A binder for this bacterial Ig-like domain-containing protein from Micromonosporaceae faces a chemically mixed surface. Its β-strands place charged side chains beside aromatic and aliphatic ones, and its loops carry both aspartates and arginines. The problem is to cover the nonpolar groups without stripping polar ones of water and leaving them unpaired.

The target sequence: MEKGSLWSDGSIEVAGTDVSESTVTLKAEADLTALDLTIRVVMTPGLGDQGATHDVTGGAITATVERRSGALLYHFVLREGTTLPAGTYRFTARYGHDGAGRDATDDTYEAFATDADRRRPHVYGNFDVTD

The starting binder, a nanobody: QVQLQESGGGLVQPGGSLRLSCAASGRIYGILSMSWFRQAPGKEREFVATANAYTGFTFYADSVQGRFTVSRDNAKNTVYLQMNSLKPEDTAVYYCAIVALNPGGKVQEYWGQGTQVTVSS

Folding the sequences together gives this model.
Amino acid sequence: MEKGSLWSDGSIEVAGTDVSESTVTLKAEADLTALDLTIRVVMTPGLGDQGATHDVTGGAITATVERRSGALLYHFVLREGTTLPAGTYRFTARYGHDGAGRDATDDTYEAFATDADRRRPHVYGNFDVTD
Amino acid sequence: QVQLQESGGGLVQPGGSLRLSCAASGRIYGILSMSWFRQAPGKEREFVATANAYTGFTFYADSVQGRFTVSRDNAKNTVYLQMNSLKPEDTAVYYCAIVALNPGGKVQEYWGQGTQVTVSS
Repeated sequence: MEKGSLWSDGSIEVAGTDVSESTVTLKAEADLTALDLTIRVVMTPGLGDQGATHDVTGGAITATVERRSGALLYHFVLREGTTLPAGTYRFTARYGHDGAGRDATDDTYEAFATDADRRRPHVYGNFDVTD
Repeated sequence: QVQLQESGGGLVQPGGSLRLSCAASGRIYGILSMSWFRQAPGKEREFVATANAYTGFTFYADSVQGRFTVSRDNAKNTVYLQMNSLKPEDTAVYYCAIVALNPGGKVQEYWGQGTQVTVSS
């Protein structure tokens, strides 16, 4: 998805027989002064969190995971007072599930940002499974 | 098939308050966020506030931070915008928008018709 200064993509990579990774790739064309990204992994049989990761350096992202409202919520927030330089960044939710072929149809991501020009890009989508 | 209905707009003096409501109806499978935007004559539509349905986080434009509060009633699929300390520059048509799953599981954006807010002496 592309909205103003922000482009986004959601993909799922099967990391093992019963482990998957959902990654949101964000490309920012301008520096970001705020970012709030949620990856929502809907409860399916055997679903369990195995961690949240990202490639942002300097401890600028607070990542939390919570089970709420029938989903695992992976929440990535740019720390107040921090600037994320223009660039491409990846945010990953890792989770276990029962067996291959977990139904990811209802999994979503949504991100709100503020850029250095005070624009407020808003991107959202579903996830596509990659080979 | 999804309908958004805003209400609560009107004329108010500077420094006054208004509370906007937006009710979502129809085949709504799952709401991700509910947001407010506004558009003044001759200007582009701008973001005002949002409430994330799952995390409960709220997010505001700098121009309204500290004066406006967004909240929601999950049971009624309704979002509210409490607007305090209103200024003439807040004059605009206010639109409600939701990001939600359709019955096919696809994320989609829906918009209301708007409600006029006028801040004038």

All structures and effects on binding described here are computed, not measured. Residues are numbered sequentially along each chain, without an antibody numbering scheme.

In the starting model, the binder's CDR1 meets target Thr108 and Glu110, its CDR2 covers a region including target Arg40, Leu73, His75 and Phe112, and its CDR3 lies along target Tyr124 to Asn126. The framework engages target Arg120. Each trial mutates the baseline, meaning the best binder so far, and is judged against it.

In trial 1, S33N is predicted to destabilize the complex severely. Binder Ser33, in CDR1, hydrogen bonds to target Glu110. Asparagine can also donate hydrogen bonds, but its larger amide may not fit the same geometry. The mutant cannot be placed reliably on the target, so this remains an inference.

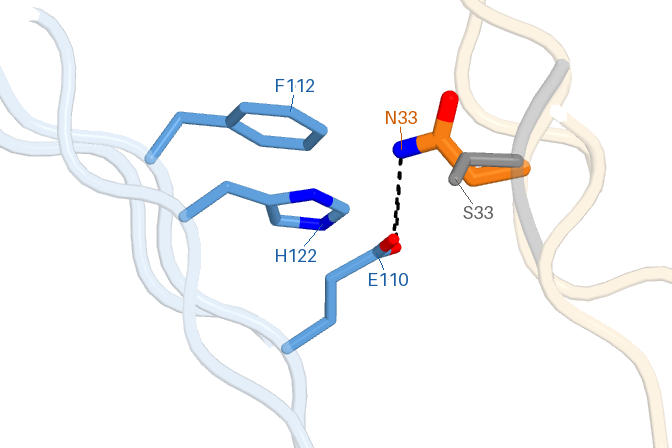
S33N beside target Glu110, Phe112 and His122, with the old side chain in gray, the new one in orange and target residues in blue. Each close-up shows one of several predicted models, with close polar atoms joined by dashes; the text counts only contacts that most of the models share.

Trial 2, S33G, also brings a large predicted destabilization. Glycine removes the hydroxyl that pairs with target Glu110, and no dependable binding mode emerges. Since a smaller residue fails too, crowding alone is an unlikely explanation for this position's sensitivity.

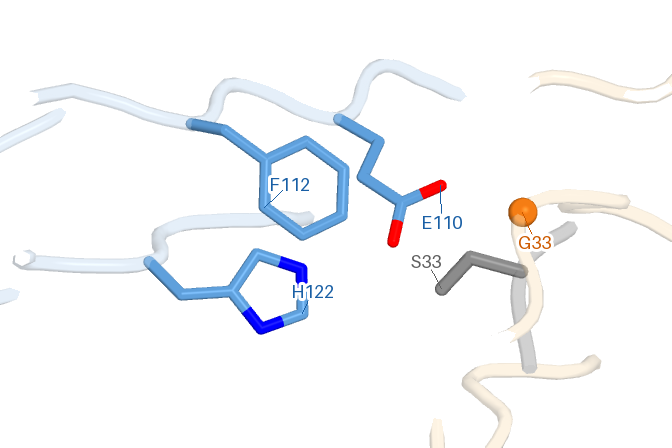
S33G with target Glu110, Phe112 and His122.

Trial 3 tests L32V/S33E, which is predicted to destabilize the complex strongly. Valine shortens a CDR1 side chain that rests against target Thr108, while glutamate would put a negative charge beside target Glu110. Repulsion is plausible, but the new contacts are uncertain and the two effects cannot be separated.

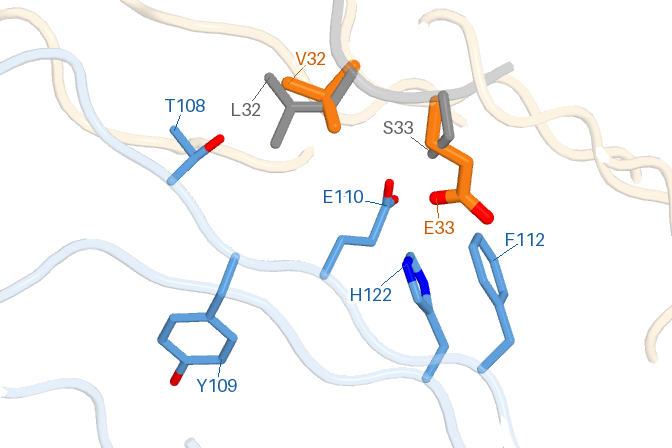
L32V/S33E with target Thr108, Tyr109, Glu110, Phe112 and His122.

L101S, in trial 4, leaves predicted stability about the same and is not kept. Binder Leu101 in CDR3 lies against target Thr108, whereas serine finds no lasting partner. Binder Glu109 also loses its contact with target Tyr124. Neither contact appears essential.

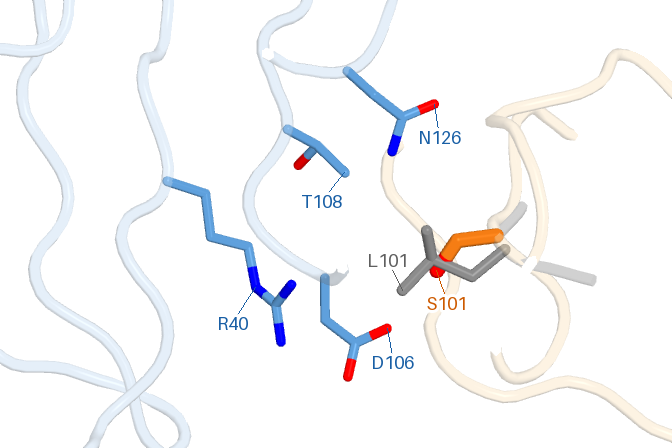
L101S with target Arg40, Asp106, Thr108 and Asn126.

With F57N/V107G in trial 5, the complex is predicted to be greatly destabilized. Binder Phe57 in CDR2 covers target Asp36 and His75. Binder Val107 in CDR3 nestles against target Thr108, Tyr124 and Gly125 and makes a backbone hydrogen bond to Asn126. Both mutations remove nonpolar surface, and glycine may loosen the backbone, so either could explain why the binder's position becomes ill defined.

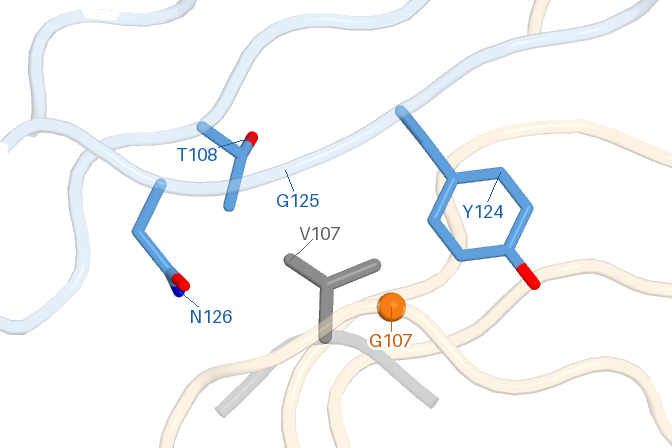
V107G with target Thr108, Tyr124, Gly125 and Asn126.

Trial 6, S33A/F57Y, is predicted to destabilize the complex sharply. Alanine is close to serine in size but cannot hydrogen bond to target Glu110, and tyrosine adds a hydroxyl to the ring near target Asp36 and His75. No trustworthy arrangement results. The missing serine hydroxyl could suffice, so the trial says little about tyrosine itself.

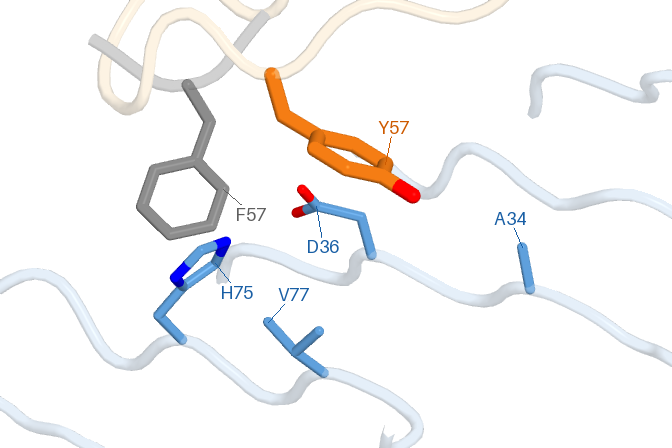
F57Y with target Ala34, Asp36, His75 and Val77.

In trial 7, Y29F is predicted to be roughly neutral, and the baseline stands. Binder Tyr29 in CDR1 only grazes target Asp106, and phenylalanine makes no persistent contact. The hydroxyl seems to contribute little here.

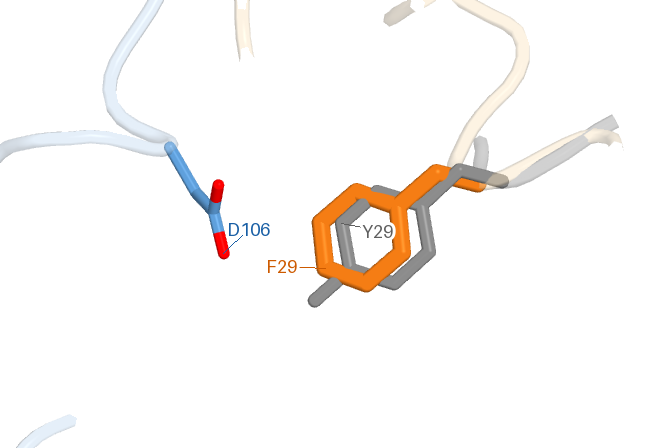
Y29F with target Asp106.

For S33R/Y54I, trial 8, the prediction is a large destabilization. Binder Tyr54 in CDR2 lies against target Arg40, Ser69 and Leu73, with a backbone hydrogen bond to Arg68, and β-branched isoleucine may fit there differently. Arginine at binder position 33 complements the charge of target Glu110 but may be too long to replace serine. The mutant's placement is too uncertain to assign the cause.

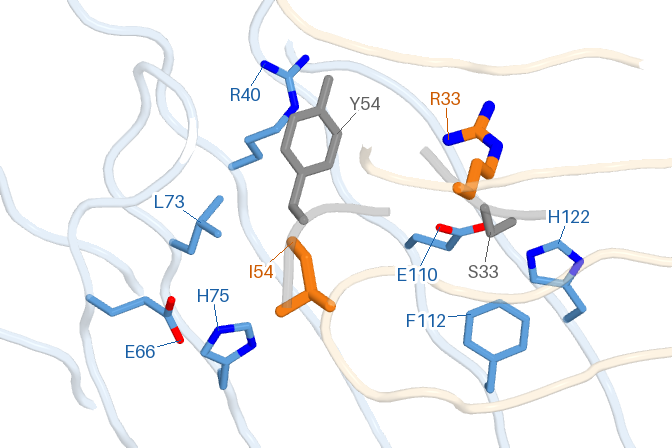
S33R/Y54I with target residues including Arg40, Leu73, Glu110 and Phe112.

Trial 9 introduces V99Y and is predicted to destabilize the complex strongly. Binder Val99 in CDR3 sits against the ring of target Tyr124, while the tyrosine variant has no well-defined binding geometry. A space suited to compact valine probably cannot take so large a ring.

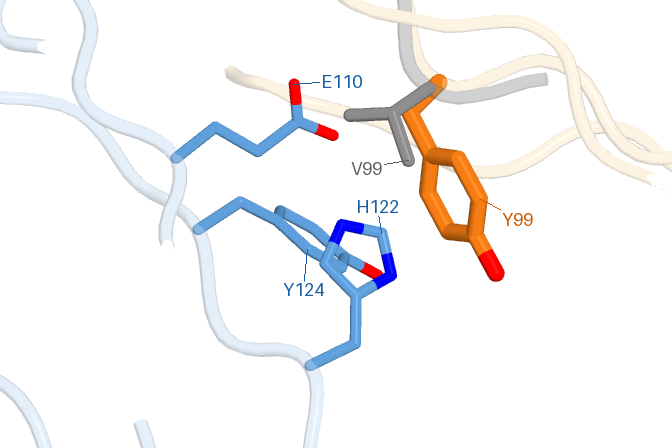
V99Y with target Glu110, His122 and Tyr124.

F59L, in trial 10, makes little difference to predicted stability and is not adopted. Binder Phe59 in CDR2 contacts target Phe112. Leucine instead meets target Arg120, while binder Phe57 takes up contact with Phe112, an exchange that may compensate for the lost ring.

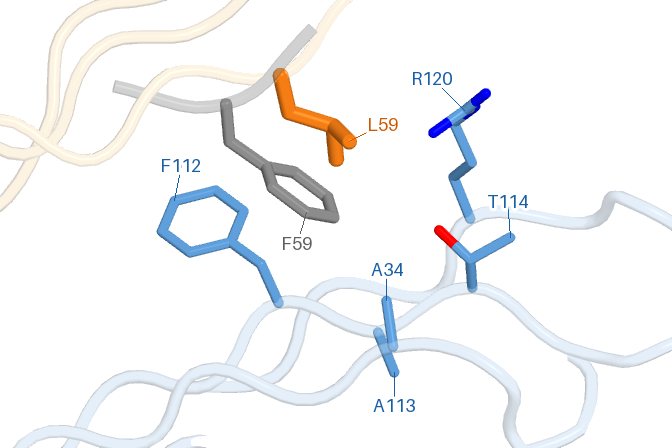
F59L with target Ala34, Phe112, Ala113, Thr114 and Arg120.

In trial 11, E109Y is predicted to destabilize the complex severely. Binder Glu109 in CDR3 forms a salt bridge with target Lys3 and leans on Tyr124. Tyrosine removes the charge and adds a rigid ring, but without a reliable model of the mutant, the contacts do not establish why the penalty is so large.

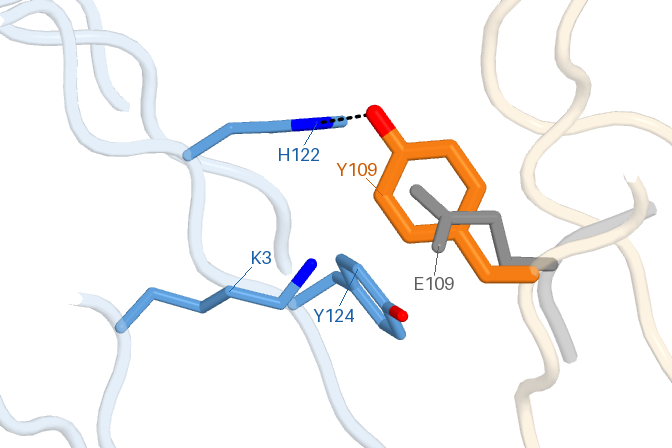
E109Y with target Lys3, His122 and Tyr124.

Trial 12, S33P, gives another large predicted destabilization, with the binder's orientation unresolved. Proline restricts the backbone and, like the other replacements here, removes the hydroxyl directed at target Glu110. The starting design remains the baseline.

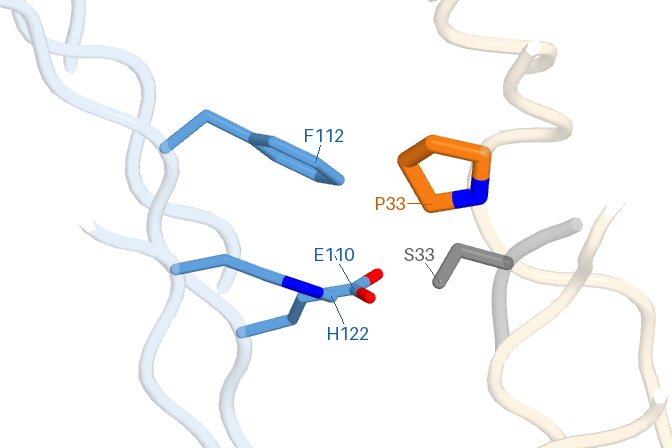
S33P with target Glu110, Phe112 and His122.

In trial 13, G30V is predicted to stabilize the complex and enters the baseline. Binder Gly30 in CDR1 has no regular target contact, whereas valine just reaches target Arg40. Binder Leu101 also gains contact with target Asp106. So light a touch by valine hardly explains the gain alone, and replacing a flexible glycine may also help to set the loop's shape.

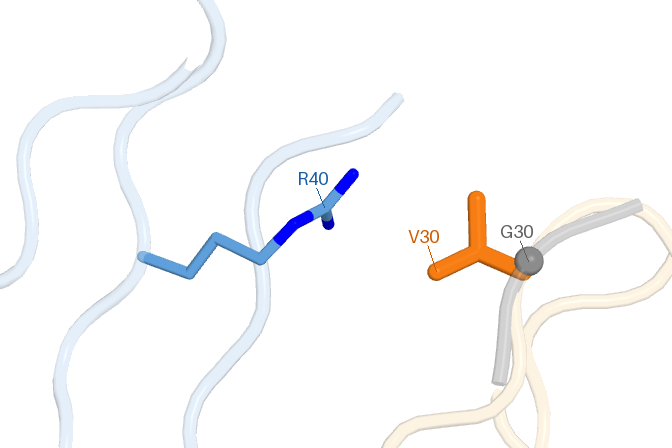
G30V with target Arg40.

Trial 14, L101F, is predicted to leave stability essentially unchanged, so leucine stays. Both side chains cover target Asp106 and Thr108. Binder Gly104 gains a backbone hydrogen bond to Asp106, but binder Tyr29 loses the hydrogen bond and packing it has with that residue in the current baseline. These changes may cancel.

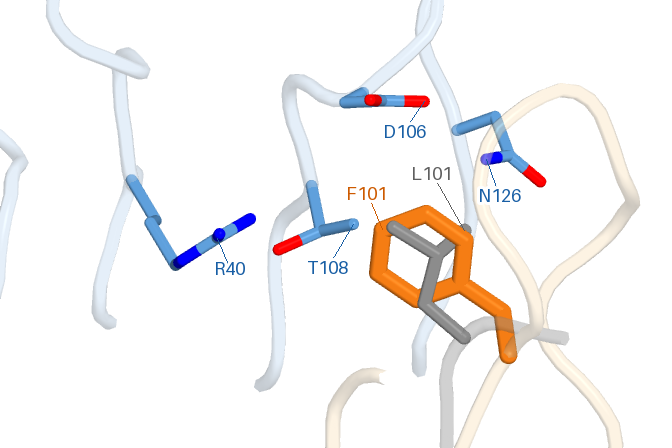
L101F with target Arg40, Asp106, Thr108 and Asn126.

G105R, in trial 15, is predicted to stabilize the complex and is carried forward with G30V. Binder Gly105 in CDR3 offers only a backbone hydrogen bond to target Asn126. Arginine preserves it, lies against target Thr105 and forms a salt bridge with Asp106. Elsewhere, binder Thr55 gains contact with target Thr38. Bringing a positive charge to an acidic loop is the likeliest source of the benefit.

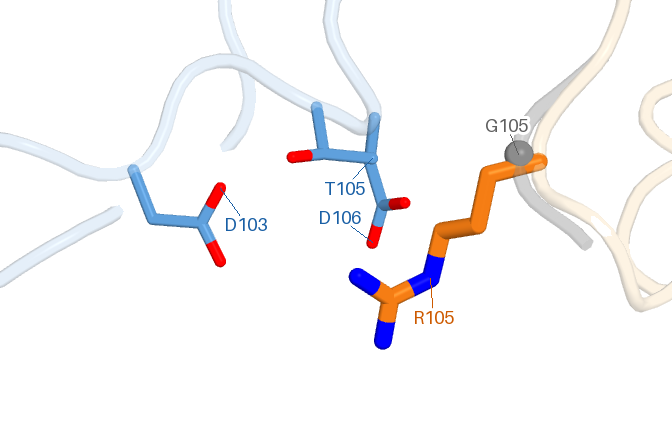
G105R with target Asp103, Thr105 and Asp106.

Trial 16 tests Y54L/E109R, which is predicted to stabilize the complex, and both mutations are kept. Binder Leu54 retains the contacts with target Arg40 and Leu73 and the backbone hydrogen bond to Arg68, giving up Ser69. Binder Arg109 lacks the salt bridge to target Lys3 and only brushes Met1, His122 and Tyr124. Binder Val30 settles against target Arg40, while binder Tyr29 loses its hold on target Asp106. The contacts do not clearly explain the gain, and neither mutation can be credited alone. The salt bridge does appear dispensable, suggesting that E109Y suffers from its ring more than from the lost charge.

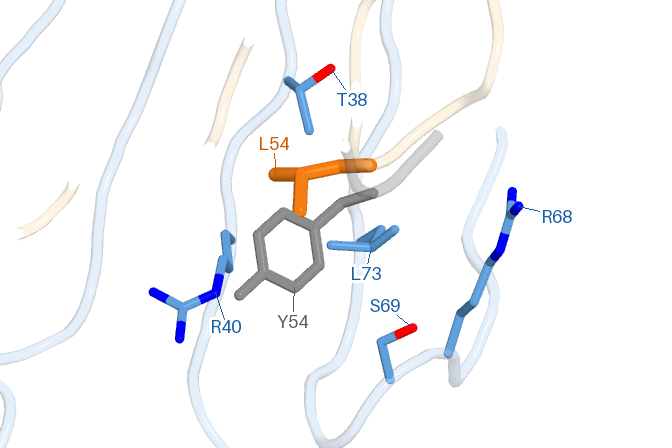
Y54L with target Thr38, Arg40, Arg68, Ser69 and Leu73.

The best design overall is G30V/Y54L/G105R/E109R, a combination predicted to stabilize the complex greatly relative to the start.

Its sequence: QVQLQESGGGLVQPGGSLRLSCAASGRIYVILSMSWFRQAPGKEREFVATANALTGFTFYADSVQGRFTVSRDNAKNTVYLQMNSLKPEDTAVYYCAIVALNPGRKVQRYWGQGTQVTVSS

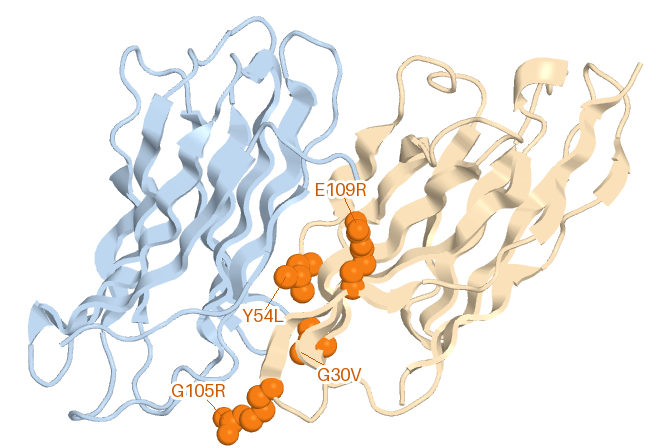
The whole final complex, with the target in pale blue, the binder in pale orange and the side chains that differ from the start as orange spheres.

Against this target, the predictions favor serine at binder position 33, hydrogen bonded to target Glu110, with nonpolar side chains covering the surrounding strands. In the final model, binder Leu32, Val99 and Val107 together cover target Thr108, Glu110 and Tyr124, while binder Phe57 meets target His75 and binder Phe59 meets target Phe112. Valine at binder position 30 and leucine at 54 suit the region around target Arg40.

At the target's loops, the predictions favor complementary charge. Binder Arg105 pairs with target Asp103 and Asp106, and binder Asp62, though never varied, pairs with target Arg118 and Arg120. Binder positions 105 and 107 also make backbone hydrogen bonds to target Asn126. Binder positions 29, 59 and 101 tolerate the substitutions tried. The changes to avoid in the binder, by these predictions, are replacing Ser33, placing tyrosine at 99 or 109, and removing the nonpolar side chains at 57 and 107 together.